Editing an antibody against a SufE family protein

The target is a SufE family protein from the Alteromonas/Salinimonas group.

Target sequence: MSEALLPIARQVKAAGSWDELTRQLMLAAKTLPAMPAQLKVEANQVRGCQSKVWLAYNPVLSPAFQGYSEAKIIRGVLTVLLEKANDLSGSQRPAYDYTGYLTRLGISRNISQSRADGVAQIIRRLHELAC

Starting antibody Fv, each chain numbered sequentially: VH: EVQLVESGGGLIQPGGSLRLSCAASGFTVSYFAMSWVRQAPGKGLEWVSVIYTDGDTYYADSVKGRFTISRDNSKNTLYLQMSSLRAEDTAVYYCARLYMYSMRYWGQGTMVTVSS VL: DIQMTQSPFTLSASVGDRVTITCRASQSVDLTVNWYQQKPGKAPKLLIYASSNLQSGVPSRFSGSESGTDFTLTISSLQPEDFATYYCQQDKGPPFTFGQGTKVEIK

Modelled complex:
């Protein structure tokens, strides 16, 4: 049996169409805790994204990862990634296969190439921040 | 630590209005989805309303059109404005902070009694 | 709206008993359930999220499972502090409907 799915991931995986997946990603985005303005600074900006995305990491906080995206679909995907990243232990975070995770949830085959490129940059940054 | 403290409950006549407050500490109220849940004496829990981080609001059918959820960032406080109150609105009202579809932090509640 | 029908409404048990509470969704949709514990005069406390995930700080004697539209909370060996009322709640989206509750009483 694969790992147990977290609440948002469960709803995303259950989507039977692109329209339902989009709806679930938009709903997920509404649940993402807002990122404090002090953290929406250039040093936390994810490079190589078509729209602005920020990520910050502090392993002693709960949640340890905070993030935001100006683009709603990307914010939805970010929410799915952060739900997982914040559920992992500190030792699991540097090497977790987020790309495989999104593939198992059906997200990867249903987003545009430009969005996929941005998501790849977010994933790279999740690994870098955890090291 | 995260704390939620409700206030503003009391005795009110049917048709009256009342505003409940939920003072938040340990976090910024507008950064999280927030909800009101009520419990009539001796009864179960009933979801009342939610406000999401983007400001979108949703209401239970039983209160739609009569209750308004809102927040004031300068006071770090969630509100429930209740109007056209009915006897069946009598309950303890809880505020709760959501994370990923679950209500993880709850206040201790404030009692609203609607009676002649 | 998705209705959650909880059973039993009341359950009498002794310390050490295995306790099972069931919650049934009115529709066959892919959803998850949260479980909350409430003691008299206190606010509810989250026990289980996404049907089977144990909230931090909750004893391992609590577990959750699902099968189709049926969701189950199990207490493997009831302790004195577990006498309380338990609620399931579907979390697919607003409205966030609760079951009617199950009161677990000392036998």
């Amino acid at each position: 049996m694969s790992e147990a799915l977290l609440p948002i991931a469960r709803q995303v995986k259950a989507a039977g169409s692109w329209d339902e997946l989009t709806r679930q990603l938009m709903l997920a985005a509404k649940t993402l805790p807002a990122m404090p303005a002090q953290l929406k600074v250039e040093a936390n900006q994810v490079r190589g994204c078509q729209s602005k995305v920020w990520l910050a990491y502090n392993p002693v906080l709960s949640p340890a990862f905070q993030g935001y995206s100006e683009a709603k679909i990307i914010r939805g995907v970010l929410t799915v990634l952060l739900e997982k990243a914040n559920d992992l232990s500190g030792s699991q975070r540097p090497a977790y296969d987020y790309t495989g995770y999104l593939t198992r949830l059906g997200i990867s085959r249903n987003i545009s190439q430009s969005r996929a490129d941005g998501v790849a940059q977010i994933i790279r940054r999740l690994h870098e921040l955890a090291c | 630590e995260v704390q939620l403290v409700e206030s503003g409950g009391g005795l009110i006549q049917p048709g009256g209005s009342l505003r409940l407050s939920c003072a938040a500490s340990g976090f910024t109220v507008s950064y999280f989805a927030m909800s009101w849940v009520r419990q009539a004496p001796g009864k179960g829990l009933e979801w009342v309303s939610v406000i999401y981080t983007d400001g979108d609001t949703y209401y239970a059918d039983s209160v739609k059109g009569r209750f308004t959820i809102s927040r004031d960032n300068s006071k770090n406080t969630l509100y429930l404005q209740m109007s056209s109150l009915r006897a069946e609105d009598t309950a303890v009202y809880y505020c709760a902070r959501l994370y990923m579809y679950s209500m993880r932090y709850w206040g201790q509640g404030t009692m609203v009694t609607v009676s002649s | 709206d998705i209705q959650m029908t909880q059973s039993p409404f009341t359950l009498s048990a002794s310390v050490g008993d295995r306790v099972t509470i069931t919650c049934r969704a009115s529709q066959s949709v892919d959803l998850t359930v949260n479980w909350y514990q409430q003691k008299p005069g206190k606010a509810p406390k989250l026990l289980i999220y996404a049907s089977s995930n144990l909230q931090s700080g909750v004893p391992s004697r609590f577990s959750g499972s699902e099968s189709g539209t049926d969701f189950t909370l199990t207490i493997s060996s009831l302790q004195p502090e577990d006498f309380a009322t338990y609620y399931c709640q579907q979390d697919k989206g607003p409205p966030f409907t609760f079951g009617q509750g199950t009161k677990v009483e000392i036998k």

All structures and outcomes described here are computed predictions, not laboratory measurements.

Step 1. What does heavy-chain p.Thr53Asp do to the starting design?

Prediction: The modelled interface deteriorates sharply. Heavy-chain Thr53 hydrogen-bonds to the backbone of target Lys30, whereas the variant cannot be placed reliably. Aspartate lacks threonine's hydroxyl donor and adds charge beside heavy-chain Asp54, either of which may matter. The starting design remains the parent sequence, the best so far.

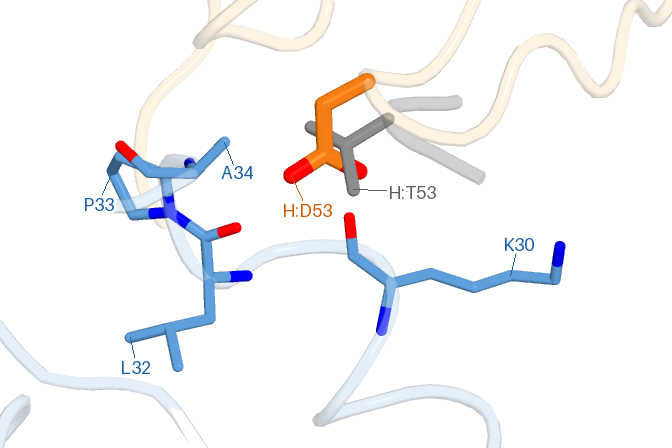
Heavy-chain p.Thr53Asp is shown with target Lys30, Leu32, Pro33 and Ala34, with the old side chain gray, the new one orange and the target blue. Dashes in these pictures mark polar contacts in a single prediction; only those that persist from model to model count as bonds in the text.

Step 2. How does heavy-chain p.Tyr31Ile + light-chain p.Asp91Val + light-chain p.Lys92His fare?

Prediction: Predicted affinity falls steeply, and the edits are dropped. Heavy-chain Tyr31 rests against target Ala34 and Pro36, with a backbone-to-backbone hydrogen bond to Ala34, while light-chain Asp91 and Lys92 only graze the target. The variant has no dependable binding geometry, and no single edit can be blamed.

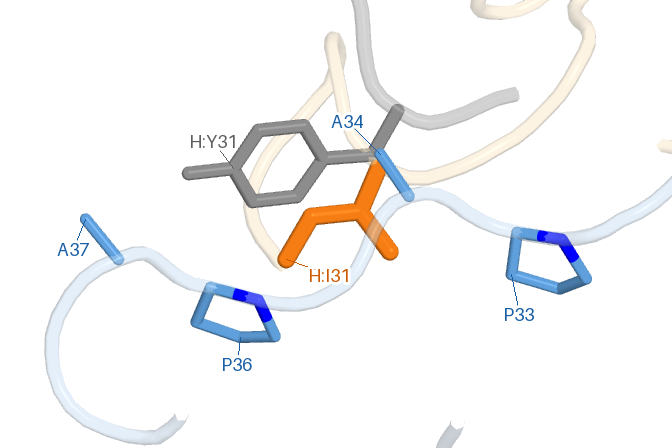
Heavy-chain p.Tyr31Ile appears with target Pro33, Ala34, Pro36 and Ala37.

Step 3. What follows from light-chain p.Lys92Tyr?

Prediction: Predicted affinity falls, so the parent sequence stands. Lysine only brushes target Gln11, whereas tyrosine lies against it and forms a backbone hydrogen bond. Light-chain Asp30 gains packing with target Arg10 but loses Ala14, and light-chain Asp91 settles against target Pro7. These mostly added contacts do not explain the decline.

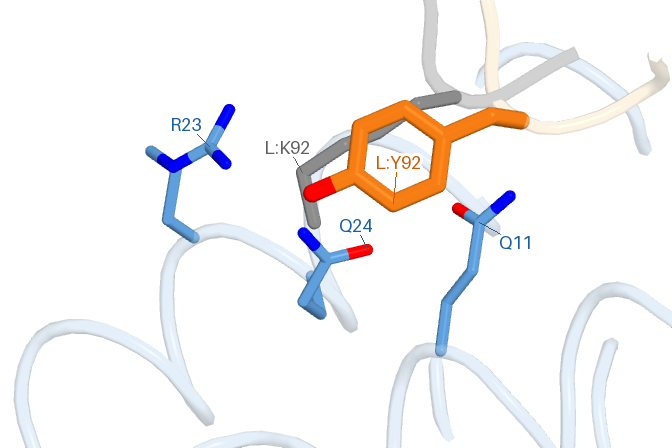
Light-chain p.Lys92Tyr appears with target Gln11, Arg23 and Gln24.

Step 4. What happens with heavy-chain p.Phe32Lys?

Prediction: A large fall in predicted affinity rules this edit out. The phenylalanine in CDR-H1 sits against target Pro33, and with lysine the complex becomes uncertain. Aromatic rings pair well with proline, so a flexible, charged side chain is probably a poor substitute.

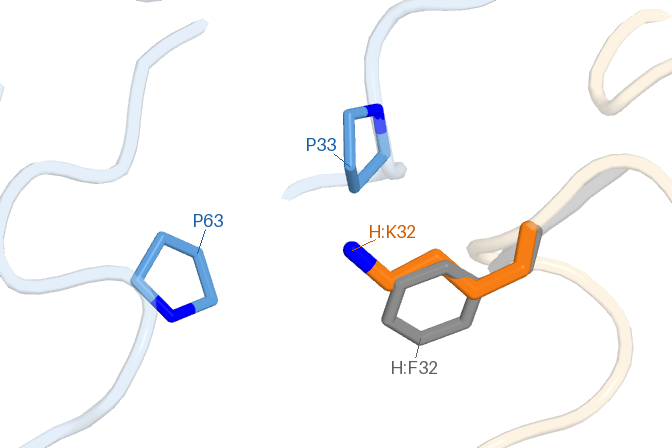
Heavy-chain p.Phe32Lys is overlaid on the parent sequence's pose, with target Pro33 and Pro63.

Step 5. What is the effect of heavy-chain p.Phe32Ile + p.Asp56Gly + p.Tyr101Trp?

Prediction: The modelled interface deteriorates severely, and the parent sequence stays. Beforehand, heavy-chain Phe32 meets target Pro33, Asp56 forms a salt bridge with target Lys30, and Tyr101 covers target Pro7, Ile8 and Thr31. Afterwards, no reliable arrangement emerges. Lost charge or altered shape could be responsible, but their effects cannot be separated.

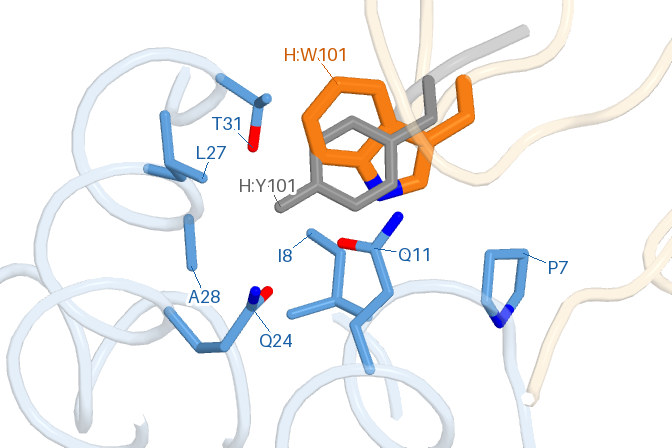
Heavy-chain p.Tyr101Trp appears among target residues including Pro7, Ile8 and Thr31.

Step 6. How does the design respond to light-chain p.Thr32His?

Prediction: Predicted affinity falls a long way, so threonine is retained. This CDR-L1 residue lies against target Arg10, while the histidine variant's placement is unresolved. The ring may fit poorly where a compact, branched side chain sits.

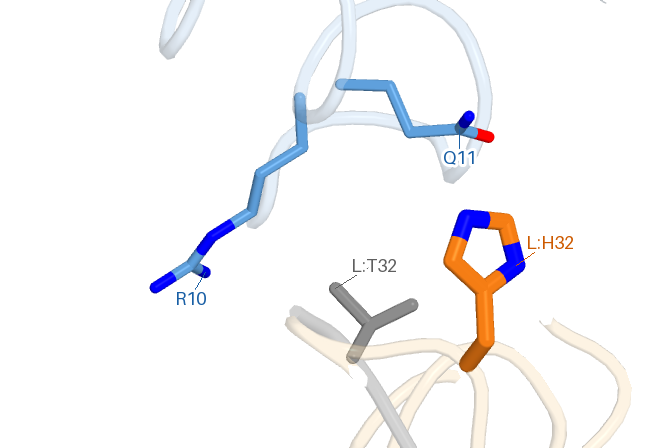
Light-chain p.Thr32His appears with target Arg10 and Gln11.

Step 7. What comes of heavy-chain p.Tyr101Leu?

Prediction: Predicted affinity rises, and the edit enters the parent sequence. In CDR-H3, leucine keeps tyrosine's contacts with target Pro7 and Ile8 but gives up Thr31. Heavy-chain Phe32 now reaches target Pro63 and light-chain Ala50 reaches target Leu6, although heavy-chain Thr53 loses its hydrogen bond to target Lys30. A smaller hydrophobic side chain may let neighbouring loops settle more favorably.

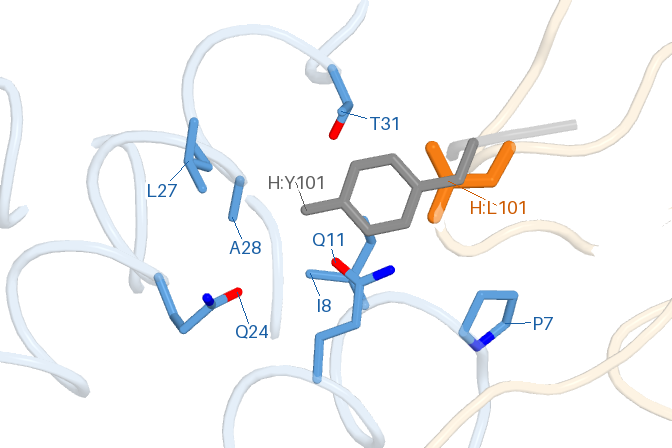
Heavy-chain p.Tyr101Leu appears among target residues including Pro7, Ile8 and Thr31.

Step 8. Where does heavy-chain p.Met100Asn lead?

Prediction: The modelled interface deteriorates greatly, and methionine stays. It spans target Thr79 and Glu83, both in a helix, whereas asparagine touches only Glu83. The shorter, polar amide probably cannot supply the same nonpolar reach.

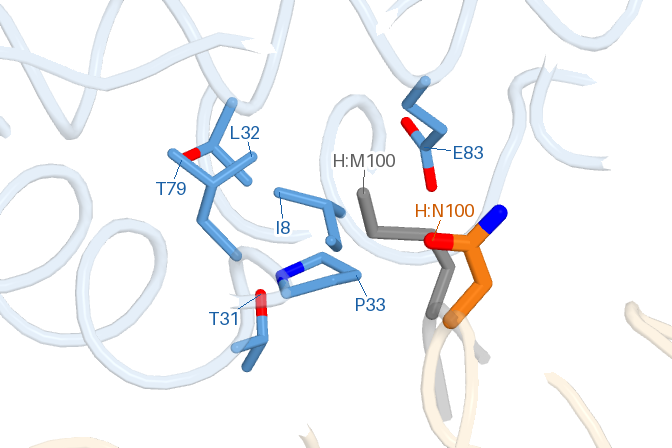
Heavy-chain p.Met100Asn appears among target residues including Ile8, Thr79 and Glu83.

Step 9. How does light-chain p.Asp30Leu + p.Leu31Asn + p.Asn53Ser fare?

Prediction: The modelled interface improves, and all three edits carry forward. Light-chain Leu30 contacts target Ala14, as aspartate does. Light-chain Asn31 makes a backbone hydrogen bond with target Arg10, which leucine only skims. Light-chain position 53 remains marginal near target Asp87, and heavy-chain Phe32 loses target Pro63. The new bond or a nonpolar partner for Ala14 may help, but neither is tested alone.

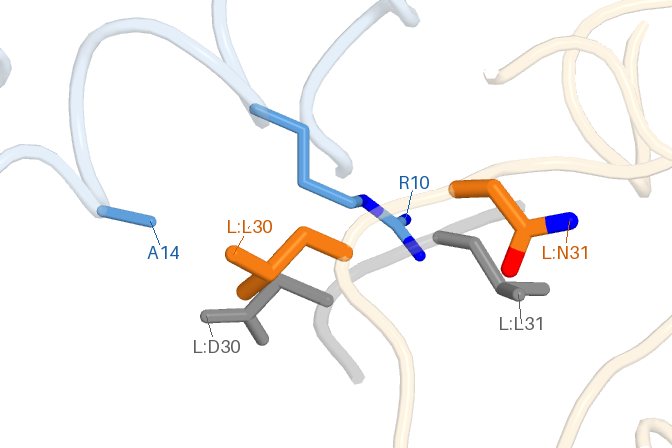
Light-chain p.Asp30Leu + p.Leu31Asn appears with target Arg10 and Ala14.

Step 10. What happens with light-chain p.Thr32Ser?

Prediction: Predicted affinity falls sharply, and the edit is discarded. Threonine presses against target Arg10, while serine merely grazes target Pro7 and Gln11. Light-chain Asn31 trades its hydrogen bond with Arg10 for packing there and a bond to the backbone of target Leu5. Light-chain Lys92 gains a backbone hydrogen bond with Gln11. The decline despite these gains suggests that threonine's methyl group matters to the fit.

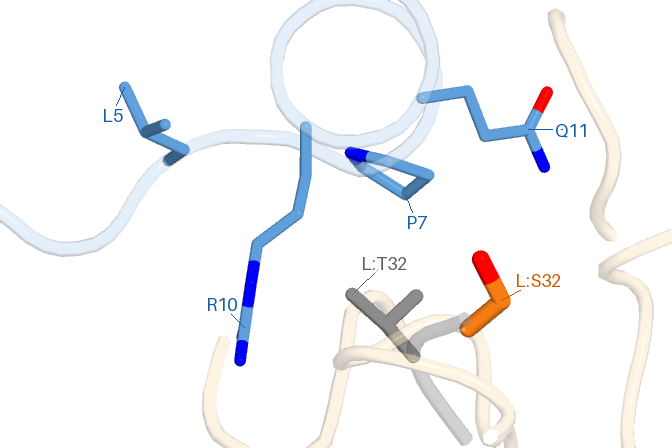
Light-chain p.Thr32Ser appears with target Leu5, Pro7, Arg10 and Gln11.

Step 11. What does heavy-chain p.Ala33Leu do?

Prediction: A rise in predicted affinity makes this variant the parent sequence. Alanine has no consistent contact with the target, whereas leucine extends from CDR-H1 to target Thr31. The longer nonpolar side chain plausibly fills unused space.

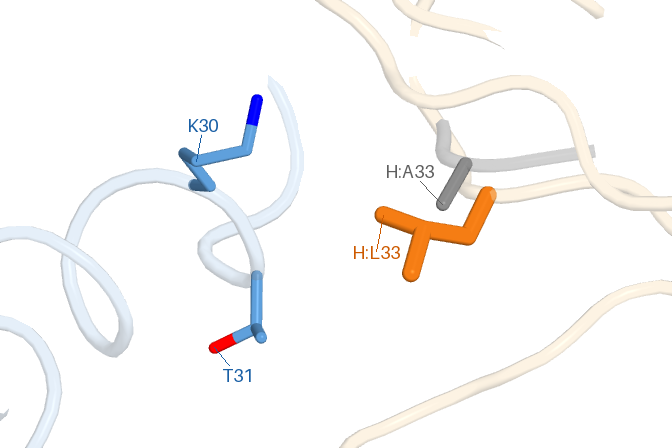
Heavy-chain p.Ala33Leu appears with target Lys30 and Thr31.

Step 12. What follows from heavy-chain p.Tyr31Phe + heavy-chain p.Met100Asn + light-chain p.Thr32Asp?

Prediction: The modelled interface deteriorates drastically, and none is kept. In the parent sequence, heavy-chain Tyr31 engages target Ala34 and Pro36, heavy-chain Met100 meets target Thr79 and Glu83, and light-chain Thr32 meets target Pro7 and Arg10. The variant has no trustworthy placement. Step 8 makes p.Met100Asn a likely contributor, but the other edits are not isolated.

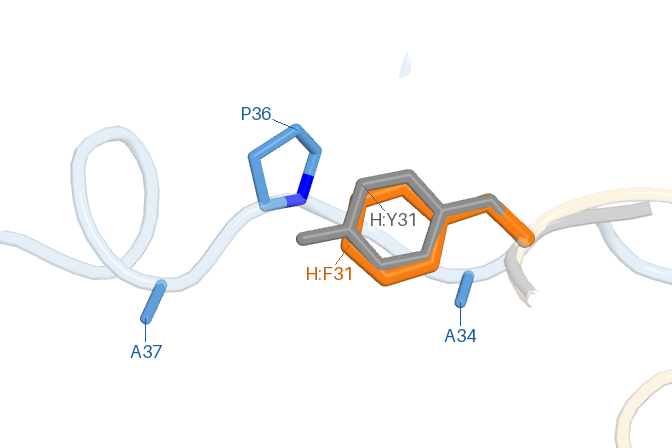
Heavy-chain p.Tyr31Phe appears with target Ala34, Pro36 and Ala37.

Step 13. What is the effect of heavy-chain p.Ser30Asp?

Prediction: Predicted affinity is essentially unchanged, and serine stays. Either residue only brushes target Ala34, so the added charge probably lies too far out to matter.

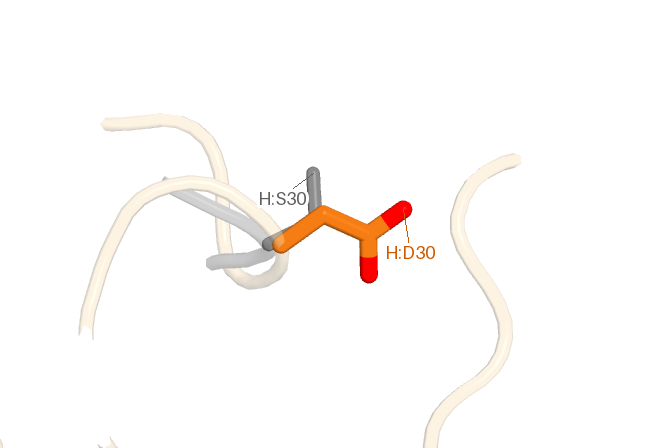
Heavy-chain p.Ser30Asp appears with no target residue close enough to draw.

Step 14. How does the design respond to light-chain p.Leu30Val?

Prediction: The modelled interface holds roughly steady, and the parent sequence keeps leucine. Leucine rests on target Ala14, while the shorter valine only skims target Arg10. The Ala14 contact therefore seems to contribute little.

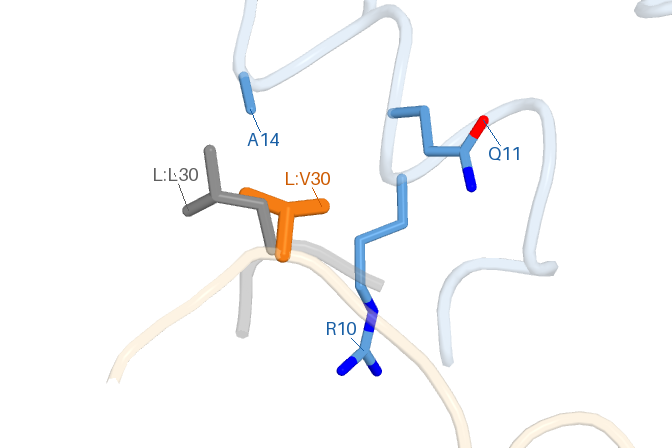
Light-chain p.Leu30Val appears with target Arg10, Gln11 and Ala14.

Step 15. What comes of light-chain p.Ser52Asn?

Prediction: Little changes in predicted affinity, and the edit is not adopted. Serine in CDR-L2 grazes target Ala4, and asparagine grazes target Glu3 as well. Such faint contacts near the chain's end probably add little.

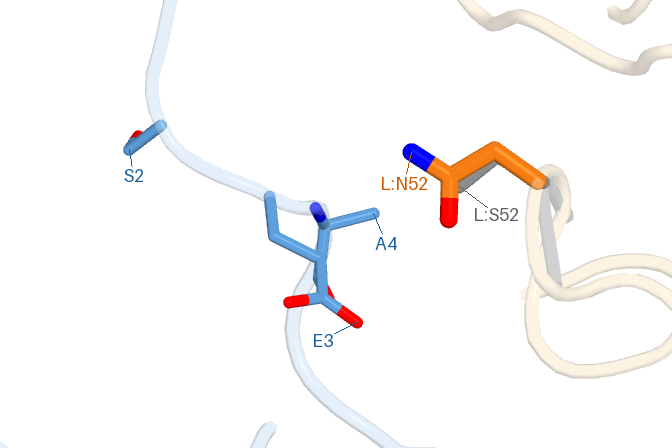
Light-chain p.Ser52Asn appears with target Ser2, Glu3 and Ala4.

The best design overall comes from step 11 and combines heavy-chain p.Ala33Leu + p.Tyr101Leu with light-chain p.Asp30Leu + p.Leu31Asn + p.Asn53Ser. Its interface is modelled with confidence and improves greatly on the start.

Final sequence: VH: EVQLVESGGGLIQPGGSLRLSCAASGFTVSYFLMSWVRQAPGKGLEWVSVIYTDGDTYYADSVKGRFTISRDNSKNTLYLQMSSLRAEDTAVYYCARLYMLSMRYWGQGTMVTVSS VL: DIQMTQSPFTLSASVGDRVTITCRASQSVLNTVNWYQQKPGKAPKLLIYASSSLQSGVPSRFSGSESGTDFTLTISSLQPEDFATYYCQQDKGPPFTFGQGTKVEIK

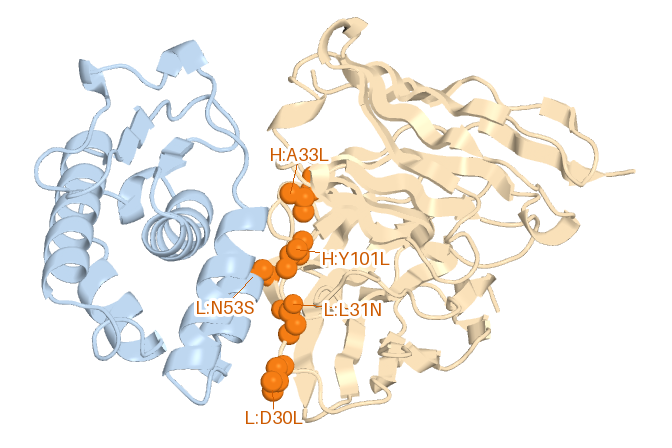
The final complex shows the target in pale blue, the binder in pale orange and the side chains that differ from the start as orange spheres.

Against this target, the predictions favor closely fitted nonpolar side chains supported by polar contacts. On the heavy chain, aromatic Tyr31, Phe32 and Tyr99 cover the target's loop residues Pro33, Ala34, Pro36 and Pro63, and Tyr99 hydrogen-bonds to target Asn86. Heavy-chain Tyr52 and acidic Asp54 and Asp56 surround target Lys30. Hydrophobic heavy-chain residues meet the helices: Leu33 at target Thr31, Met100 at target Thr79 and Glu83, and Leu101 at target Ile8.

On the light chain, the predictions favor compact Thr32 against target Pro7 and Arg10, with Asn31 hydrogen-bonding to that arginine and Glu66 pairing with its charge. Light-chain Tyr49 hydrogen-bonds to target Asp87, and small Ala50 meets target Leu6. Heavy-chain position 30 and light-chain positions 30 and 52 tolerate the single edits tried.

The predictions disfavor aspartate at heavy-chain 53, lysine at heavy-chain 32, a short amide at heavy-chain 100, histidine or serine at light-chain 32, and tyrosine at light-chain 92, where extra contacts do not bring higher predicted affinity.